Designing a minibinder against a pyruvate/ketoisovalerate oxidoreductase domain

The target is a pyruvate/ketoisovalerate oxidoreductase catalytic domain-containing protein from Planctomycetota, possibly shown here as a single domain. Its site comprises a strand, the neighboring helix and nearby loops.

Target sequence: MVHKIVPVPEELRSKKIILAGEAGQGIKLMAHALANILAKLGKEISLNLVYDAAVRGGNIHAEIVYSDDPIDVPFFEEADIGLQLSKTPDPSIRAKLMLIESSACGAECKKCEIKCPASDRVPFEKLAIEQFNSPIFVNMIALGRLLSKIGINLEKVDFASEFPPQFFNENIKAIRYGYTYKD

Starting binder, 71 residues: MDIESLERLLREYLPRFYESYLEAFLKAREKGEEIERIEHEGDYVELRSTNGRIFEFLLPGRSHPDYPPAR

All structures and changes in binding are computed predictions rather than measurements.

At the start, the binder's third strand pairs with the target strand around Leu47, Leu49 and Tyr51, while its second helix rests against target Pro74 and Phe75. Substitutions always refer to the binder, and each mutant is built on and compared with the current lead, initially the starting design.

The first mutant combines S20H, P60G and D66V. Binder Ser20, in the second helix, packs against target Phe75, while loop residues Pro60 and Asp66 have no steady contact. Once these substitutions are made, the predicted interaction is strengthened, and all three are carried forward. The pose shifts, His20 spreads across target Val73, Pro74 and Phe75, and Val66 grazes the target helix. Gly60 forms a backbone hydrogen bond with target Ile45, plausibly using the amide hydrogen that proline lacks, though no substitution can be credited alone.

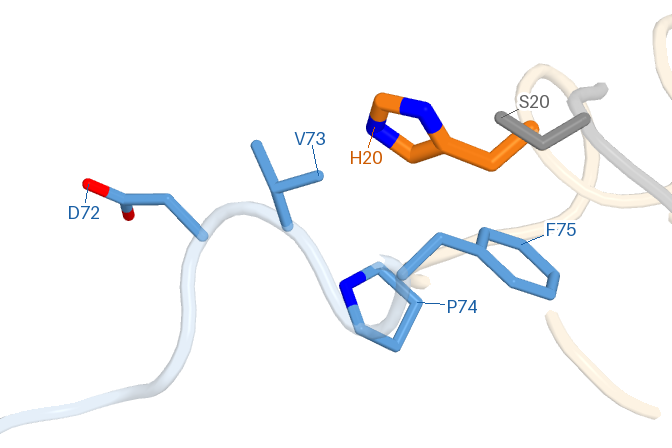
S20H beside target Val73, Pro74 and Phe75, with the old side chain gray, the new one orange and target residues blue. Dashes in these pictures mark polar contacts in a single prediction; the text follows the consensus of the predictions, so the two can differ.

Next come R53Y, E56L and G60E. On the binder's third strand, Arg53 skims target Val50 to Asp52, and Glu56 makes a salt bridge with target Lys28 and a hydrogen bond to Tyr51. Gly60 holds target Ile45. This mutant is predicted to grip less firmly than the current lead and is dropped. Tyr53 packs against target Asp52, but Leu56 cannot make the polar side-chain contacts and Glu60 loses the backbone bond. Either loss could contribute.

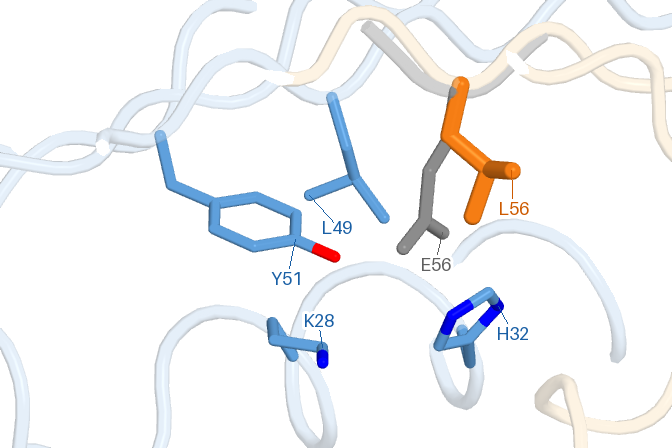
E56L with target Lys28, His32, Leu49 and Tyr51.

F55L changes a strand residue that rests on target Val50. It is computed to be binding-neutral, so Phe55 stays. Leucine covers the same valine, suggesting that this hydrophobic contact does not need an aromatic ring.

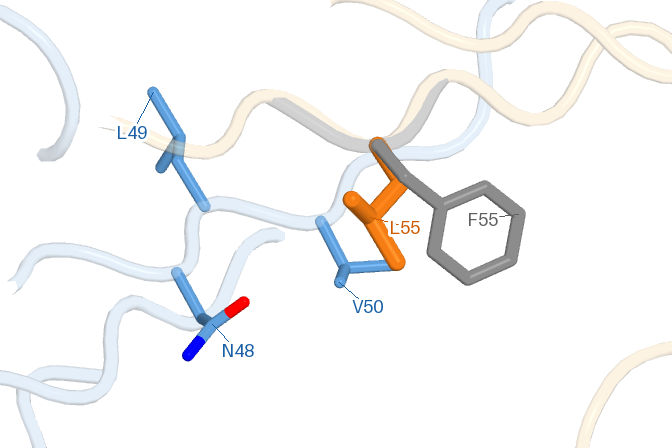
F55L with target Asn48, Leu49 and Val50.

I54K replaces a strand isoleucine that pairs its backbone with target Tyr51 and packs against Tyr51 and Ala53. The modelled binder is equivalent to the current lead, which is retained. Lysine keeps these contacts, probably because the hydrocarbon part of its chain can stand in for isoleucine.

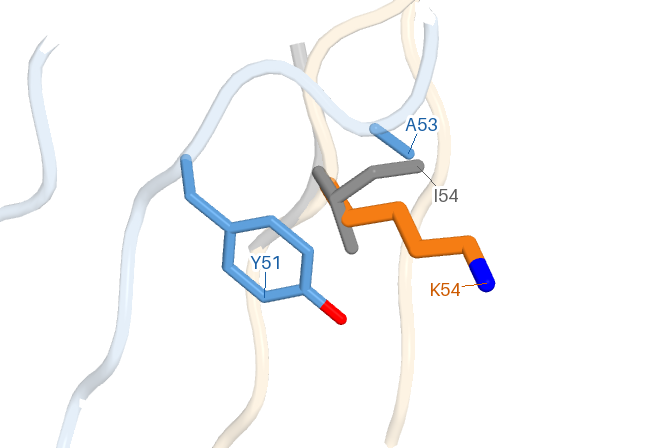
I54K with target Tyr51 and Ala53.

R53M, I54F and E56F alter the strand together. Arg53 touches the target only lightly, while Ile54 and Glu56 pair with target Tyr51 and Leu49, and Glu56 also reaches Lys28. The prediction is weakened binding, and the mutant is set aside. The new phenylalanines lie against target Val50 and Asn48 instead, the salt bridge is gone, and backbone pairing disappears at binder positions 52, 54, 56 and 58. The strand appears to have slipped out of alignment.

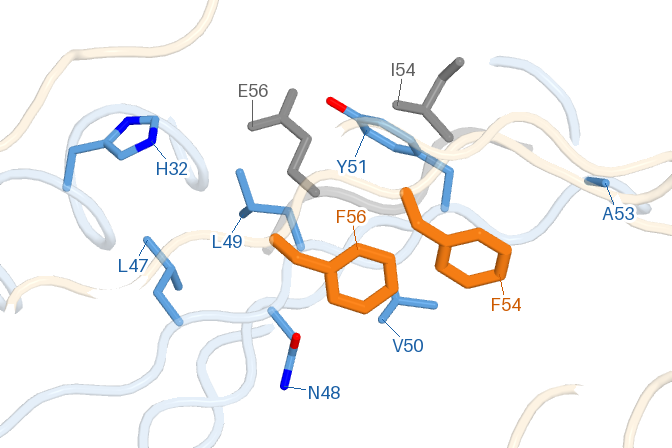
E56F and I54F with target Leu47 to Tyr51.

V66I enlarges a loop residue that brushes target Asn36 and Ala39. Predicted binding afterward is essentially unchanged, and Val66 remains. Ile66 packs against both residues and target Ile45, and its backbone bonds to Asn36. The contacts do not explain why this brings no gain.

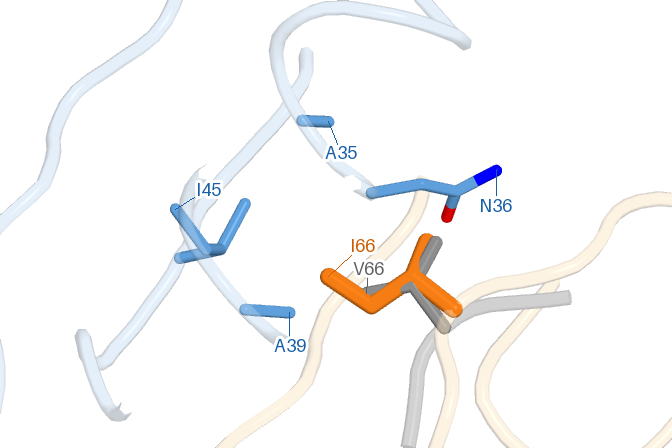
V66I with target Ala35, Asn36, Ala39 and Ile45.

G52A, F55K and F57M all fall on the third strand, where Gly52 bonds to the backbone of target Ala53, Phe55 covers Val50 and Phe57 packs against Asn48. With these substitutions, the modelled interaction is severely undermined, and none is kept. No reliable pose emerges, so contacts cannot explain the result. Placing a charge at the hydrophobic Val50 contact is one possible cause.

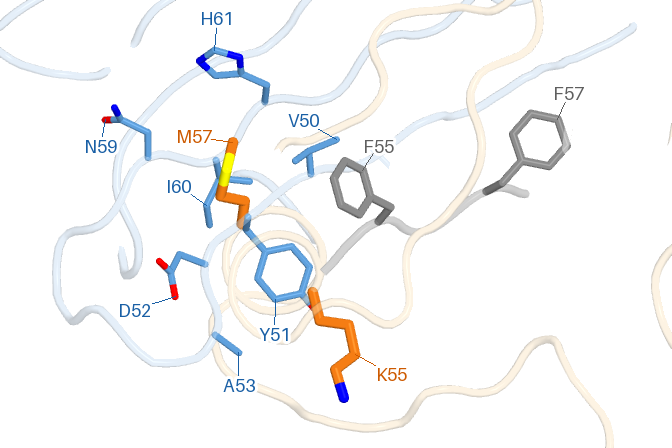
F57M and F55K, laid onto the earlier design's pose, with target Val50 to Ala53 and Asn59 to His61.

L59I swaps the strand residue lying against target Ser46. The mutant is expected to grip about as firmly as the current lead and is not adopted. Isoleucine keeps that contact, so a different branching of the side chain seems tolerated.

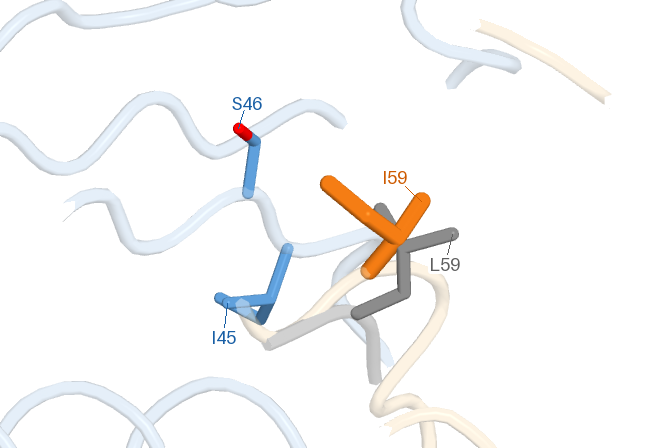
L59I with target Ile45 and Ser46.

The next mutant carries F17E, R48E and L59A. The binder's loop residue Phe17 packs against target Ile71 and Pro74, Arg48 on its second strand grazes target Ala53, and Leu59 meets Ser46. The combination is a predicted loss for binding and is discarded. Glu17 keeps only Pro74, Glu48 has no steady partner, Ala59 leaves Ser46, and binder Gly60 loses its backbone bond. Reduced hydrophobic coverage is a likely contributor.

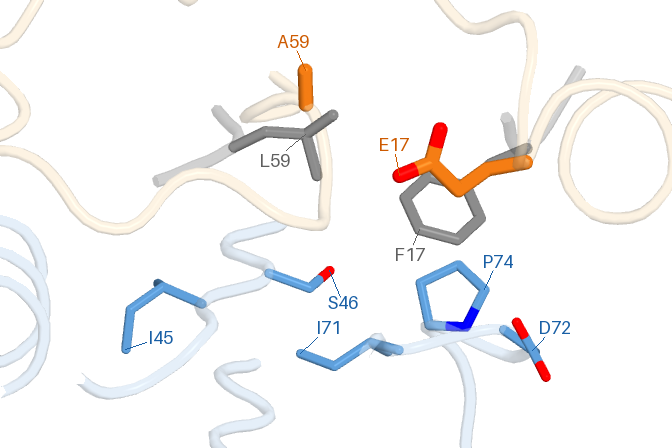
F17E and L59A with target Ile45, Ser46, Ile71 and Pro74.

F57V shrinks the strand residue that packs against target Asn48. It yields a much tighter binder in the prediction and becomes the current lead. Val57 makes only glancing contact with target Leu47 and Asn48, so added contacts do not explain the gain. A small, beta-branched side chain may stabilize the strand and let it settle against the target without crowding.

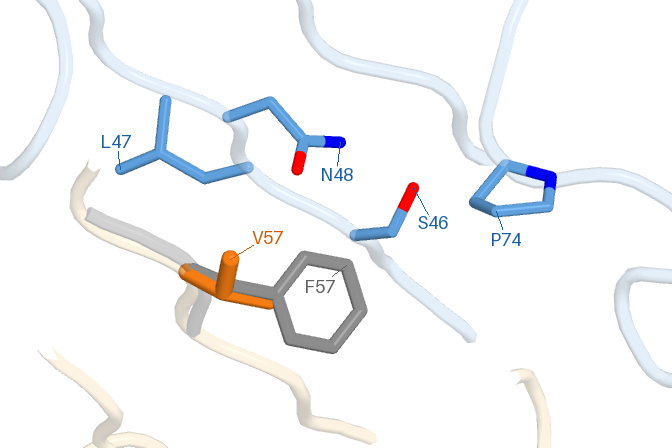
F57V with target Ser46, Leu47, Asn48 and Pro74.

I54V trims the residue paired with target Tyr51 and packed against Ala53. The computed call is no real change, and Ile54 stays. Val54 gives up Ala53 but keeps its packing and backbone bond with Tyr51, which suggests the Ala53 side-chain contact is dispensable.

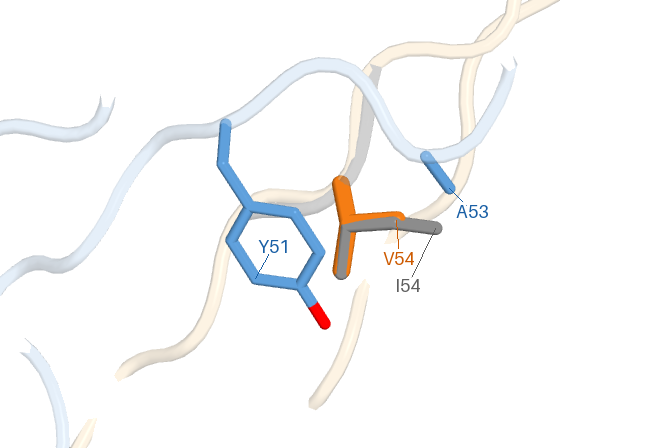
I54V with target Tyr51 and Ala53.

S63G removes a loop side chain that has no steady target contact. Predicted binding improves, and the substitution joins the current lead. Gly63 forms a backbone hydrogen bond with target Ala39, and binder Arg62 gains one with target Lys43. Glycine probably permits a turn that serine disfavors. Farther away, binder Arg16 and Glu56 gain hydrogen bonds to target Ile71 and His32, respectively.

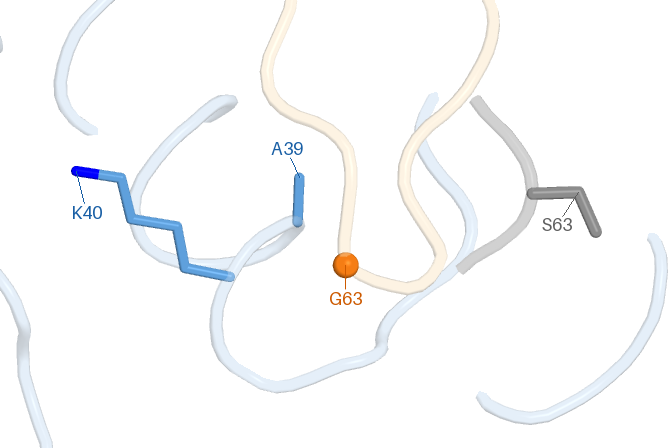
S63G, with the old binder laid onto the new pose, beside target Ala39 and Lys40.

Y21I, I54F and F55V span helix and strand. Binder Tyr21 hydrogen-bonds to target Asn48 and packs against Pro74 and Phe75, while Ile54 and Phe55 lie on target Tyr51 and Val50. Once they are replaced, the predicted interaction is greatly weakened, and the mutant is dropped. The pose is too uncertain to read contacts from. Isoleucine lacks tyrosine's hydroxyl and ring, which may matter, but the three effects cannot be separated.

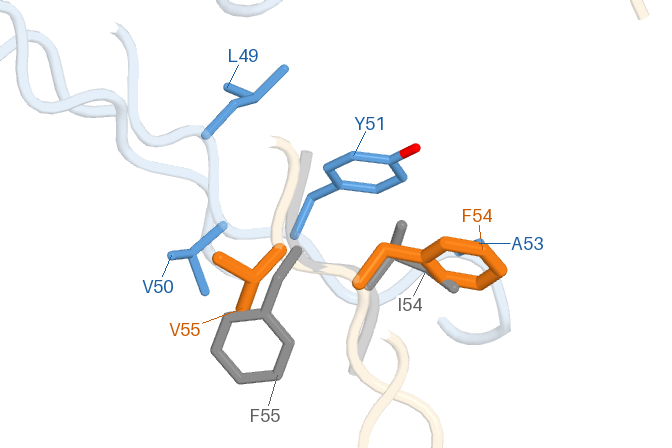
I54F and F55V with target Leu49, Val50, Tyr51 and Ala53.

V57H puts a polar ring where valine lightly touches target Leu47 and Asn48. The mutant is modelled to grip far less firmly, so Val57 stays. His57 packs against Asn48 and even hydrogen-bonds to it, while binder Tyr67 loses target Ser161. As with phenylalanine, more contact here accompanies a poorer prediction, consistent with limited room or a preference for a strand-favoring residue.

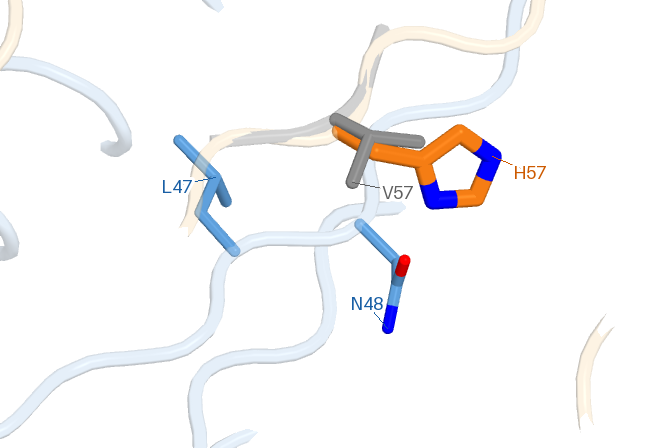
V57H with target Leu47 and Asn48.

R48F, V57L and P65Q follow. Binder Arg48 grazes target Ala53, Val57 skims Leu47 and Asn48, and the loop residue Pro65 rests on target Asn36 and Lys40. Together they are a large predicted loss for binding and are not kept. Phe48 finds no steady partner, Leu57 packs against Asn48, and Gln65 retains only Lys40. Binder Gly52 and Tyr67 also lose hydrogen bonds. Extra bulk at position 57 fits the earlier pattern, though it is not isolated here.

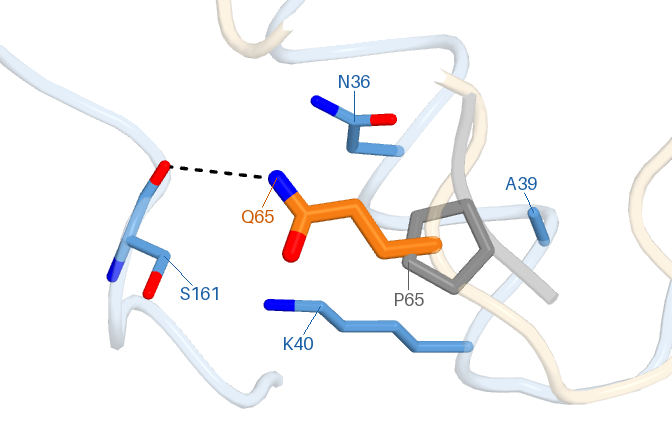
P65Q with target Asn36, Ala39, Lys40 and Ser161.

F55D, L59A and H64S replace strand residues lying on target Val50 and Ser46 and a loop histidine that brushes Ala39. They yield a much looser binder in the prediction and are discarded. Ser64 still touches lightly, but Asp55 only grazes Val50, Ala59 loses contact, and binder Tyr21 leaves target Asn48 and Pro74. Stripping two hydrophobic side chains from the strand may unsettle the adjacent helix too.

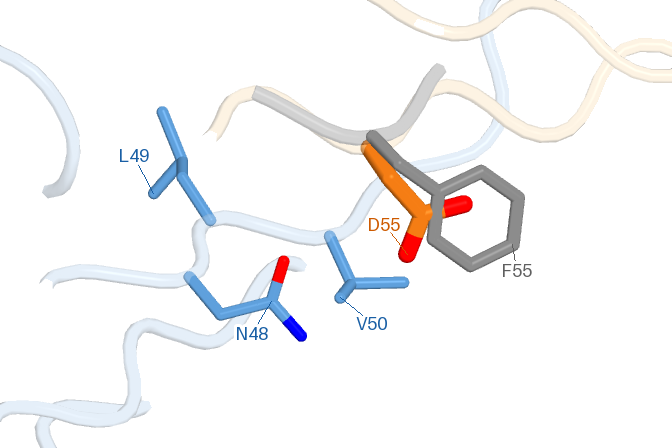
F55D with target Asn48, Leu49 and Val50.

R62K changes a loop residue that makes a salt bridge with target Glu44 and a backbone bond with Lys43. Binding is computed to be about the same, and Arg62 is retained. Lysine preserves both interactions, so either long, positive side chain appears to serve.

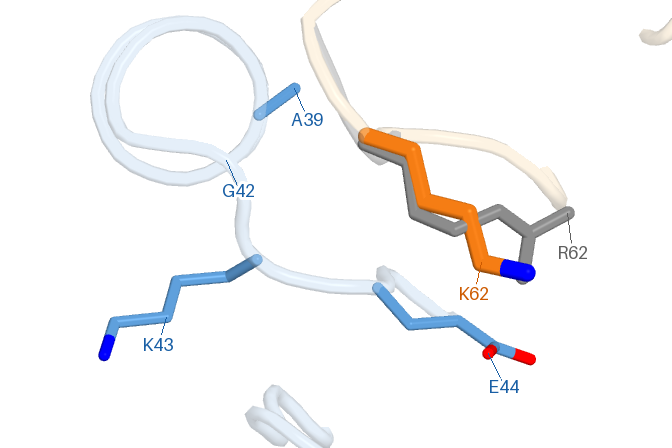
R62K with target Ala39, Gly42, Lys43 and Glu44.

Another mutant combines R16Q, L58V and R62Y. Both loop arginines make salt bridges with target Glu44, and Leu58 pairs with and packs against target Leu47. Predicted binding is sharply reduced, and the current lead stands. Val58 keeps its contacts, but Gln16 has no steady partner and Tyr62 moves to target Gly42, losing the Lys43 bond. Binder Pro65 also leaves the target helix. Removing both charges from around Glu44 is a likely cause, although neither removal is tested alone.

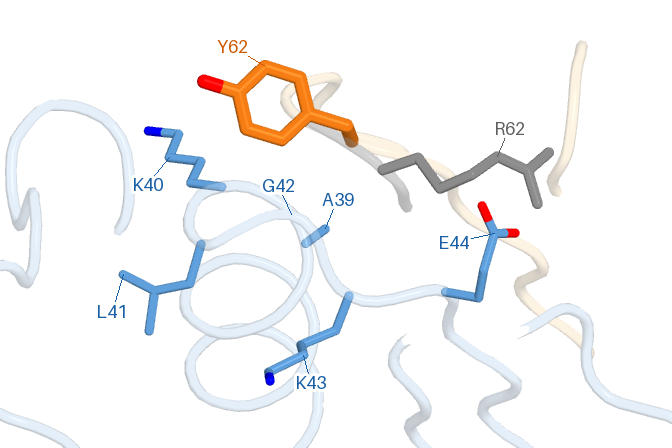
R62Y with target Ala39 to Glu44.

The best design overall carries S20H, F57V, P60G, S63G and D66V. Its interface is confidently modelled, and it is predicted to bind far better than the start.

Final sequence: MDIESLERLLREYLPRFYEHYLEAFLKAREKGEEIERIEHEGDYVELRSTNGRIFEVLLGGRGHPVYPPAR

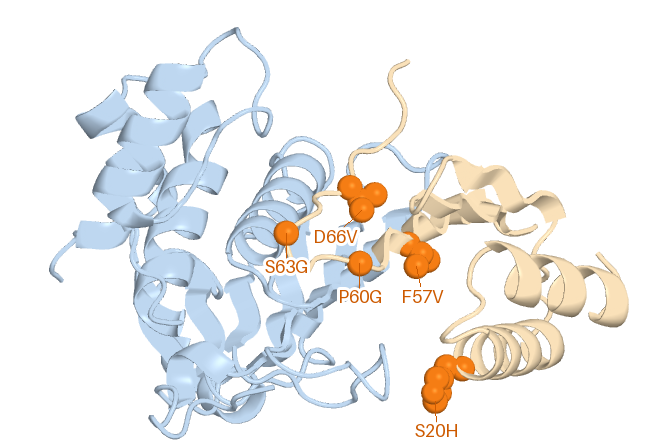
The final complex, with the target pale blue, the binder pale orange and side chains that differ from the start as orange spheres.

For this target, the predictions favor a binder strand whose backbone pairs with target Ala53, Tyr51, Leu49 and Leu47, followed by glycines at binder positions 60 and 63 that bond to target Ile45 and Ala39. The clearest side-chain preference is valine at 57, which outperforms phenylalanine and histidine despite touching less. Position 54 accepts isoleucine, valine or lysine, 55 phenylalanine or leucine, 59 leucine or isoleucine, and 66 valine or isoleucine.

Evidence from combined substitutions also favors Glu56 facing target Lys28, positive residues at binder positions 16 and 62 facing target Glu44, and rings at binder positions 17, 20 and 21 over the target's Ile71 to Phe75 loop. The predictions argue against bulk at 57 and, less directly, against phenylalanine at 54, charge at 55, alanine at 59 and loss of the salt bridges.